# Tuning a nanobody against a halobacterial protein

The target is a halobacterial output domain-containing protein, possibly a single domain of it.

Target sequence: MPESPHDRSNAGPQAYRTDGYSMISTRVVLVIADETGTEIDALPTLYETINPEALDQLVESATDRAVSVTFEYYNHRITVTGDGEIDVRPV

Starting nanobody, numbered sequentially along the chain: QVQLVESGGGLVQAEGSLRLSCLVSGDTSSNNVLGWYRQAPGKQREFVARILSERFITYADSVRGRFTISKDNSKKTLYLQMGSLQPEDTAVYYCRLTGIKIYWGQGTQVTVSS

This is the structural model for those sequences.
């Protein structure tokens, strides 16, 4: 059982860390933090918007076909594709 | 707790090249973004480039194709290879780490002469 809400954003299979970072859900938070100049501790948890474990599993299961997930987080429209690209646009 | 120290700035002729380095020291978790920003005289600090990994790199439009960001995790060093430099690239260049906290370096001056 996670002891805090933040533990849920980092859960994921270790076999699919394609570029040396943790899961795609963690990268989304990092991109938003950097884009907005906001420390991670000051951001809402991703869980409030989308299940980070489900996002991670969906992207990790992608093969030769593009998978695209679009959602809003911290006043931005985020599109994640199965190749691990993250597009961030202000709402 | 984290320190960022830029180096490699200097005076260079237009169309020249320069490589900036940023040494990252202290306890940096694996969950961070490293980036370069710059501030020209009389202007606001602006984004230049950021790297999450070798596959997740973003450049400002003004530097795309001329600058290359990279990092060496074993040396804890962020790089900015700057090519085809123009006088408008003249600025103080800062590295930034964005994670649980945000840390800035002290900056390094780049001056491009015509």
């Amino acid at each position: 059982m996670p002891e805090s809400p933040h533990d849920r954003s980092n859960a994921g299979p270790q076999a699919y860390r394609t570029d040396g970072y943790s899961m795609i859900s963690t990268r989304v938070v990092l991109v938003i933090a950097d884009e907005t100049g906001t420390e991670i501790d000051a951001l809402p948890t991703l869980y409030e918007t989308i299940n980070p474990e489900a996002l991670d599993q969906l992207v990790e299961s992608a093969t030769d076909r593009a998978v695209s997930v679009t959602f809003e987080y911290y006043n931005h429209r985020i599109t994640v594709t199965g190749d691990g690209e993250i597009d961030v646009r202000p709402v | 707790q984290v320190q960022l120290v830029e180096s490699g700035g200097g005076l260079v002729q237009a169309e020249g090249s320069l490589r900036l380095s940023c040494l990252v020291s202290g306890d940096t978790s694996s969950n961070n973004v490293l980036g370069w920003y710059r501030q020209a005289p009389g202007k606001q600090r602006e984004f230049v480039a950021r790297i999450l990994s070798e596959r997740f790199i973003t450049y400002a439009d003004s530097v795309r194709g001329r600058f290359t960001i990279s990092k060496d995790n074993s040396k804890k060093t962020l790089y900015l290879q700057m090519g085809s430099l123009q006088p408008e690239d003249t600025a103080v260049y800062y590295c930034r780490l964005t994670g649980i906290k945000i840390y800035w370096g002290q900056g390094t001056q780049v001056t491009v002469s015509s």

All structures and binding outcomes here are computer predictions, not measurements.

## CDR3 and its surroundings

Would the I102->Y mutant be preferred over the starting nanobody for engaging the target?

Prediction: No, the starting design binds better and stays as the current lead. In CDR3, I102 rests against target G37, T38 and E39, with a backbone hydrogen bond to E39. Tyrosine keeps only the packing on E39, so its ring probably fits this loop less well. A new contact between binder R55 and target Y16 does not compensate.

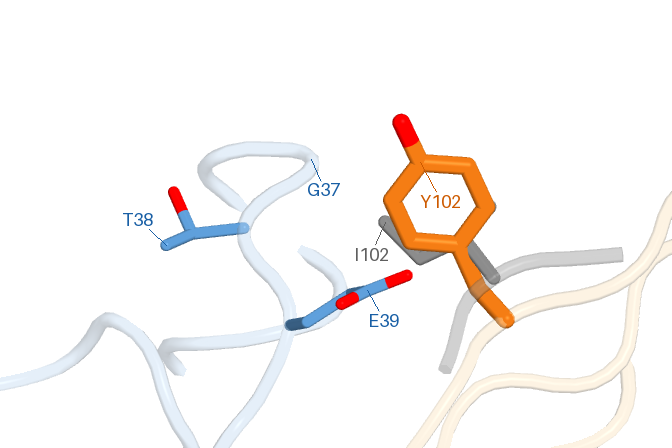
I102->Y beside target G37, T38 and E39, with the old side chain in gray, the new one in orange and target residues in blue. Throughout, dashed lines are the polar contacts of just the one model drawn; the description keeps to bonds found in a majority of the models.

If we introduce T98->P, does binding go down?

Prediction: Yes, it drops sharply. T98 in CDR3 lies against A33 and D34 of the target helix and hydrogen bonds to D34. The mutant has no reliable pose to inspect, but proline lacks a hydroxyl and constrains the backbone, and either could be the cause.

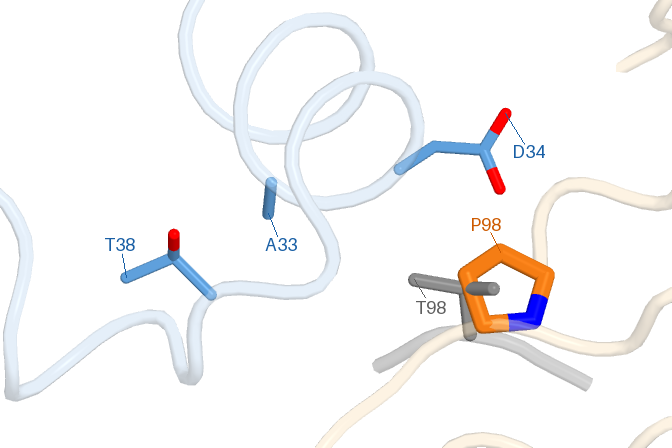
T98->P with target A33, D34 and T38.

If L52->Y/R96->K were adopted, would it be worth keeping?

Prediction: No, binding declines steeply. L52 in CDR2 touches target R27 and makes a backbone hydrogen bond to target Y21. R96 in CDR3 forms a salt bridge with target D34 and hydrogen bonds to its backbone. Lysine keeps the charge but not arginine's forked tip, while tyrosine adds bulk. The mutant cannot be placed with confidence, and neither mutation can be blamed separately.

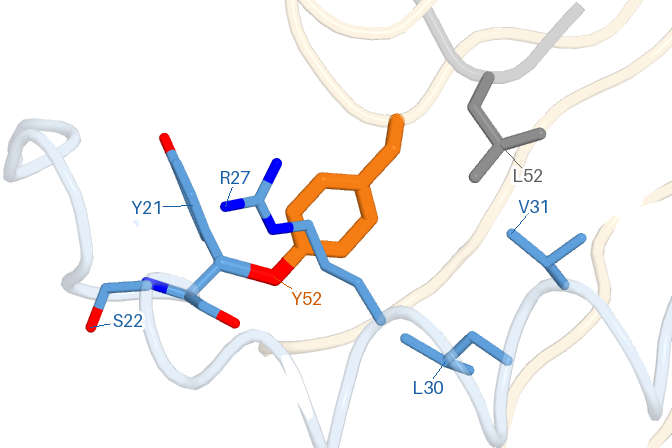
L52->Y near target Y21, R27, L30 and V31.

## CDR1 and CDR2

V33->I/S53->D: keep or toss?

Prediction: Keep; binding improves, and this becomes the current lead. In CDR1, I33 retains valine's contacts with target L30 and D34 and also reaches target V31, plausibly covering more of the helix's hydrophobic face. In CDR2, S53 hydrogen bonded to target D19 and leaned on Y21, whereas D53 just grazes target R27. The pose shifts, and binder N32 loses its backbone hydrogen bond to target Y21. The gain belongs to the pair, since neither mutation is tested alone.

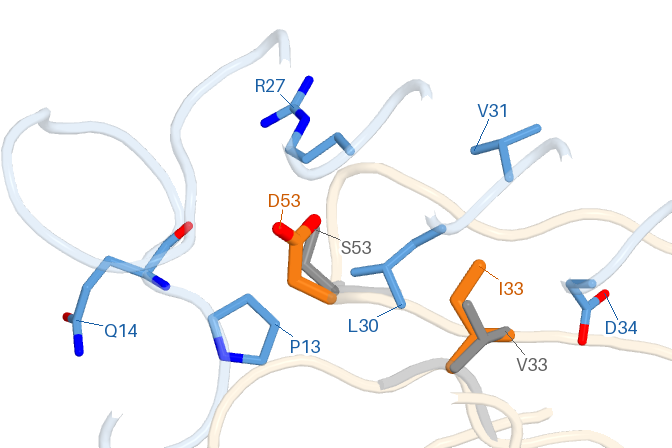
V33->I/S53->D with target R27, L30, V31 and D34, the old binder laid onto the new pose.

What is the binding outcome of L52->R/D53->T?

Prediction: A large reduction. L52 now lies against target R27 and L30. Arginine keeps L30 and hydrogen bonds to target S22 but leaves R27, while T53 only brushes target G20. The nanobody moves, and its I100 comes away from target D41. Adding a positive charge and removing a negative one may both be unwelcome beside the positive R27.

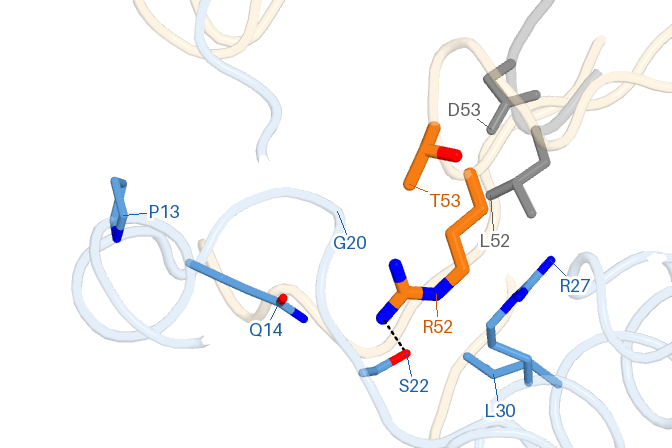
L52->R/D53->T with target G20, S22, R27 and L30.

Would N31->V/K101->Q be preferred over the current lead?

Prediction: No, the current lead binds better. In a shifted pose, position 31 of CDR1 trades target T26 for A15 and L30. In CDR3, K101 forms salt bridges with target E39 and D41, whereas neutral glutamine merely rests on E39. Losing that charge pairing is a plausible cost, though the valine may contribute too.

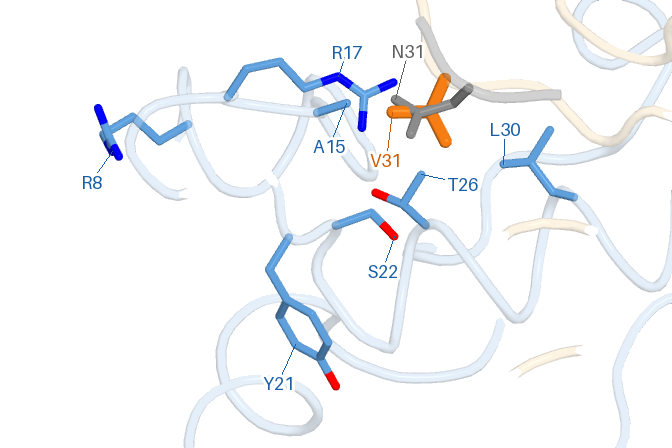
N31->V near target A15, T26 and L30.

If we introduce D53->R, does binding go down?

Prediction: Yes, and by a lot. Binder position 53 leaves target R27 and settles on Y21. As the pose changes, binder N31, L52 and F56 lose their contacts with target T26, R27 and V31, respectively. Repulsion between the new arginine and target R27 may be what pushes these loops out of place.

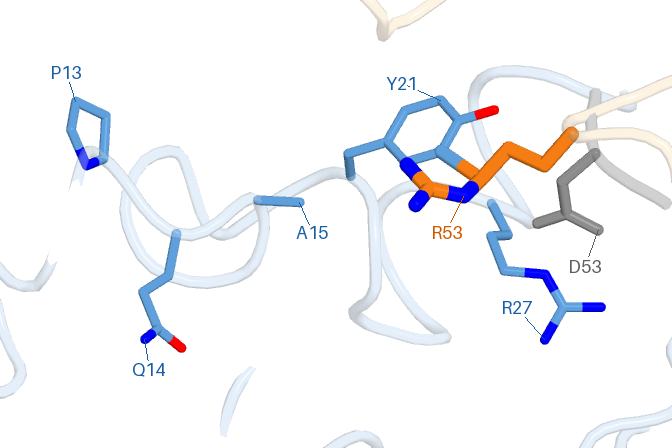
D53->R with target Y21 and R27.

If N31->D were adopted, would it be worth keeping?

Prediction: Yes, binding improves, and the mutation joins I33 and D53 in the current lead. Aspartate is close to asparagine in shape but carries a negative charge. The pose shifts, yet binder position 31 sits against target T26 both before and after, so the contacts do not explain the gain.

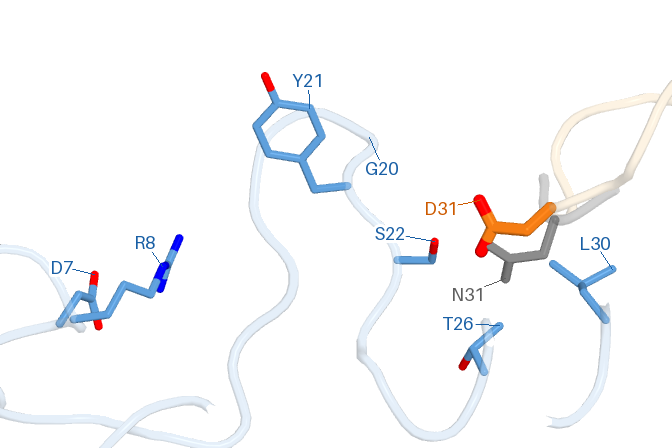
N31->D with target Y21, S22, T26 and L30.

## CDR3 and the edge of CDR1

G99->N: keep or toss?

Prediction: Toss; binding worsens. G99 in CDR3 hydrogen bonds to target I40, backbone to backbone. Asparagine loses that bond and only skims target L30 and I40, suggesting that this close approach needs glycine's small size or flexibility. Elsewhere, binder D31 swaps target T26 for a hydrogen bond to S22, and binder F56 reaches target G84. Binder R50 and I100 stop packing against target D34 and D41, respectively.

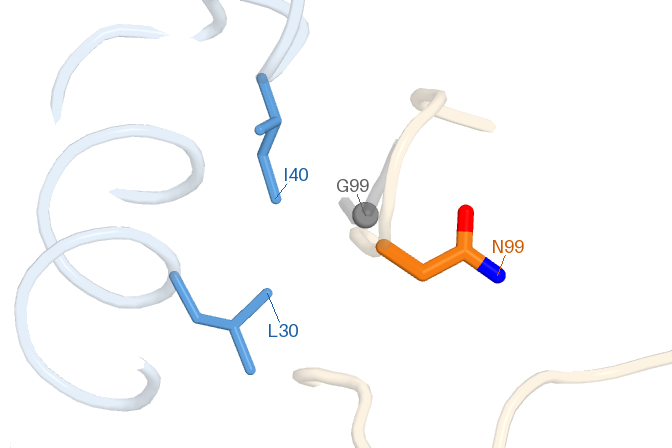
G99->N with target L30 and I40.

What is the binding outcome of S29->V?

Prediction: No meaningful shift, so the current lead keeps its serine. Neither side chain at this CDR1 position touches the target consistently, which probably leaves valine's added hydrophobic surface with nothing to bury against.

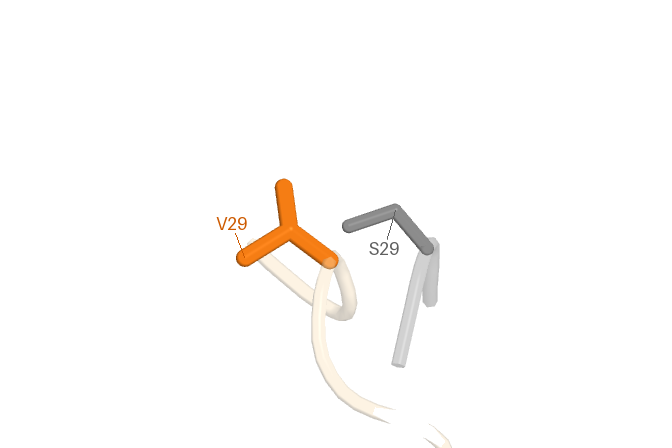
S29->V, with no target residue near enough to be drawn.

Would T98->R/I100->L be preferred over the current lead?

Prediction: No, the current lead binds far better. The mutant has no dependable pose. In the lead, T98 hydrogen bonds to target D34, while I100 pairs its backbone with target I40 and rests on target D41. Arginine could in principle pair with D34, but it is much longer than threonine and may not fit. Leucine changes the branching at position 100, and its share of the loss is unknown.

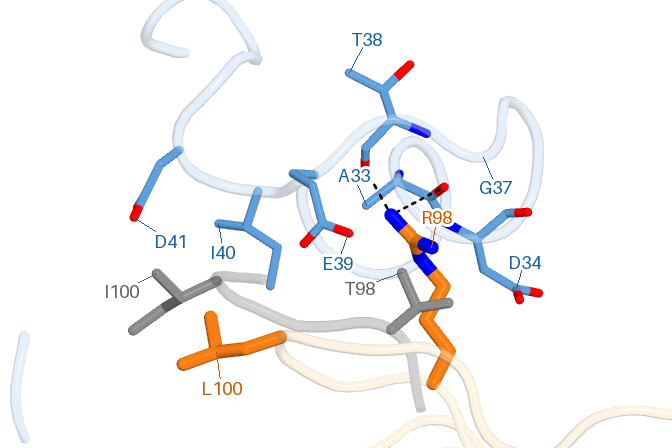
T98->R/I100->L with target A33, D34, I40 and D41.

If we introduce K101->R, does binding go down?

Prediction: Yes, it drops. Although arginine preserves the charge, it loses lysine's salt bridges with target E39 and D41 and only packs against E39. Binder G99 also loses its backbone bond to target I40, and binder I100 and D31 leave target D41 and T26, respectively. Together with the glutamine mutant, this suggests that the site suits lysine's shape as well as its charge.

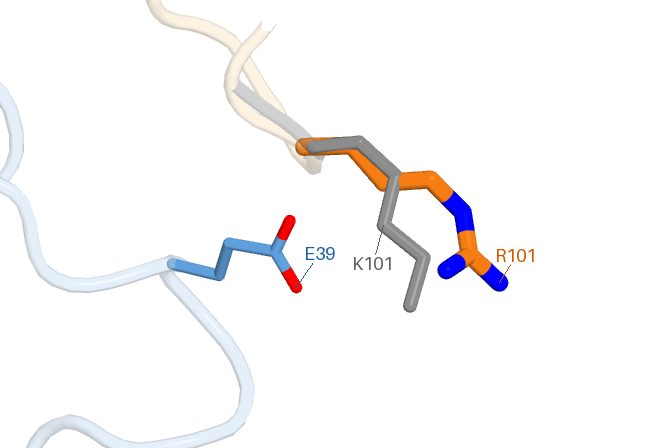
K101->R with target E39, the old binder laid onto the new pose.

## The loops around the target helix

If F56->L were adopted, would it be worth keeping?

Prediction: Yes, binding improves, and L56 is carried forward in the current lead. Phenylalanine at this CDR2 position contacts target R27 and the strand residue I86. Leucine keeps R27 and exchanges I86 for target V31 on the helix. The smaller side chain may nestle better into the hydrophobic patch that binder I33 also touches.

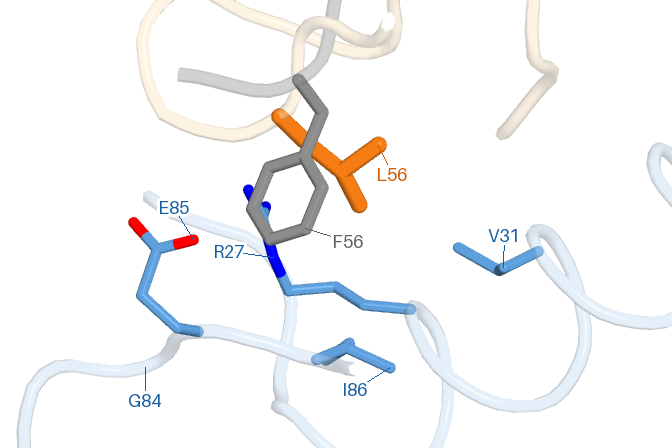
F56->L with target R27, V31 and I86.

L56->I/G99->S: keep or toss?

Prediction: Toss; binding worsens greatly. Isoleucine, which branches closer to the backbone than leucine, gives up target R27 and V31 for I86. Serine, like asparagine before it, loses the backbone bond to target I40 and only grazes L30 and I40. The binder's framework residue Y37 also loses its hydrogen bond to target D34. Either mutation could account for the decline.

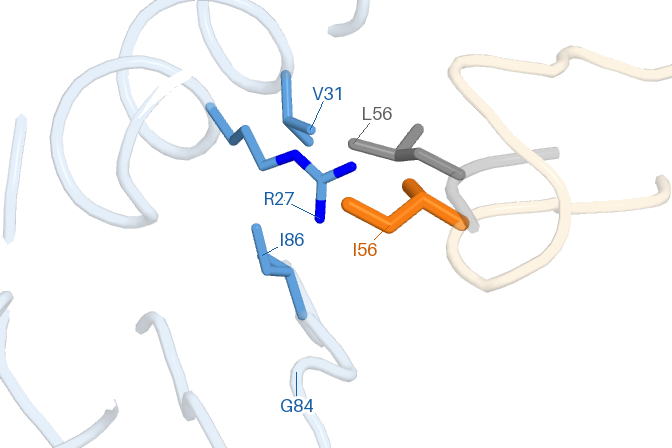
L56->I with target R27, V31 and I86.

What is the binding outcome of I33->F/T98->V?

Prediction: A large reduction. Binder F33 touches the same target residues as isoleucine: L30, V31 and D34. Binder V98 still lies against target A33 and D34, but with a methyl in place of the hydroxyl it cannot hydrogen bond to D34. Binder Y37 loses its bond to D34 too, and binder D31 and L56 leave target T26 and V31, respectively. The missing hydroxyl, the bulky ring or both may unsettle the fit.

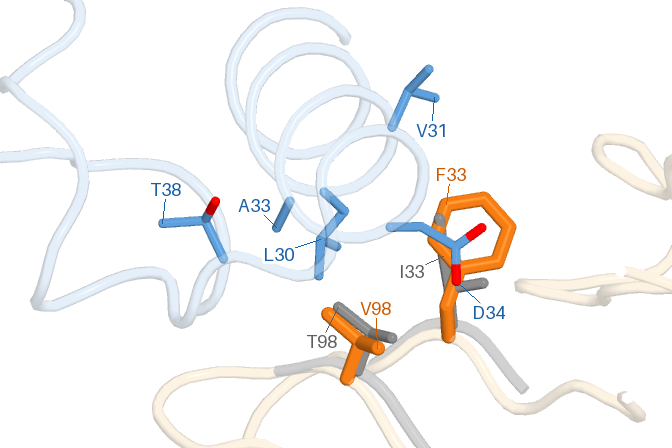
I33->F/T98->V with target L30, V31, A33 and D34.

Would T98->R alone be preferred over the current lead?

Prediction: No, the current lead binds far better. Again no trustworthy pose emerges, so arginine is enough to do this without any change at binder position 100. Taken with proline and valine, it suggests that the spot beside target A33 and D34 calls for a compact hydrogen bond donor.

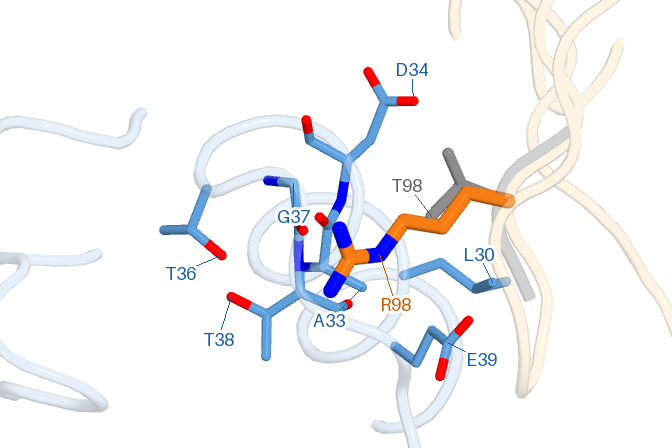
T98->R with target A33, D34 and T38, the mutant laid onto the earlier design's pose.

If we introduce D53->Q/R96->I, does binding go down?

Prediction: Yes, it falls steeply. In the current lead, D53 now rests on target Y21 and forms a salt bridge with target R27, while R96 holds target D34 by both side chain and backbone. Neither glutamine nor isoleucine can make a salt bridge. The mutant's pose is too uncertain to read, and the effects cannot be separated.

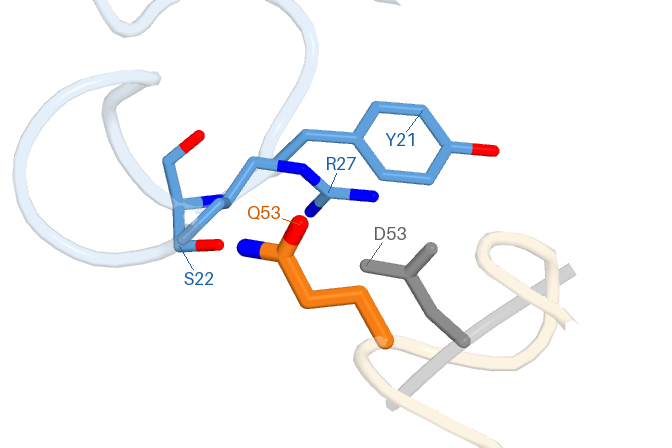
D53->Q with target Y21, S22 and R27, the mutant laid onto the earlier design's pose.

## The whole interface

The best design carries N31->D/V33->I/S53->D/F56->L. It is predicted to bind far better than the starting nanobody, with a confidently modelled interface.

Final sequence: QVQLVESGGGLVQAEGSLRLSCLVSGDTSSDNILGWYRQAPGKQREFVARILDERLITYADSVRGRFTISKDNSKKTLYLQMGSLQPEDTAVYYCRLTGIKIYWGQGTQVTVSS

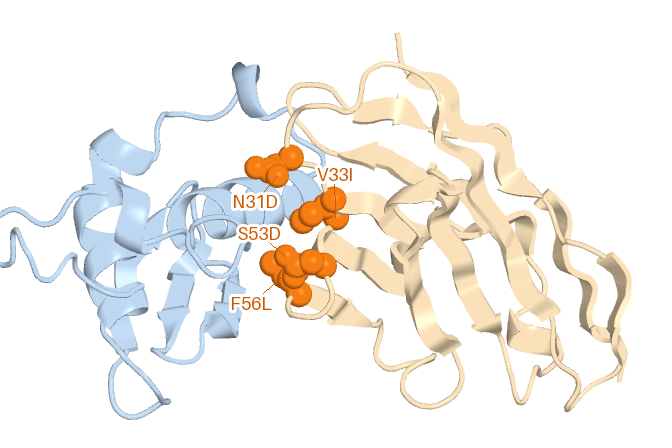
The final complex, with the target in pale blue, the binder in pale orange and side chains that differ from the start as orange spheres.

The predictions favor surrounding target D34 with polar partners: binder Y37 and T98 for hydrogen bonds, and R50 and R96 for salt bridges, with R50 also reaching target E35. Every mutant that replaces T98 or R96 is predicted to bind far worse, although R96 is only changed alongside other mutations.

On the hydrophobic face around target L30 and V31, they favor medium-sized aliphatic side chains, namely binder I33, L52 and L56. Nearby, they favor aspartate at binder position 31, for reasons that remain unclear, and at 53, facing target R27. In the final model, binder E54 also hydrogen bonds to target Y21 and binder R55 pairs with target D19, though neither position is varied.

Along target G37 to D41, they favor the original CDR3: G99 and I100 for backbone pairing with target I40, K101 for the acidic E39 and D41, and I102 against the loop.

The predictions argue against a positive charge at binder position 53, proline or a long side chain at 98, a side chain at 99 and tyrosine at 102. Even an apparently gentle swap, such as arginine for lysine at 101, can cost predicted binding.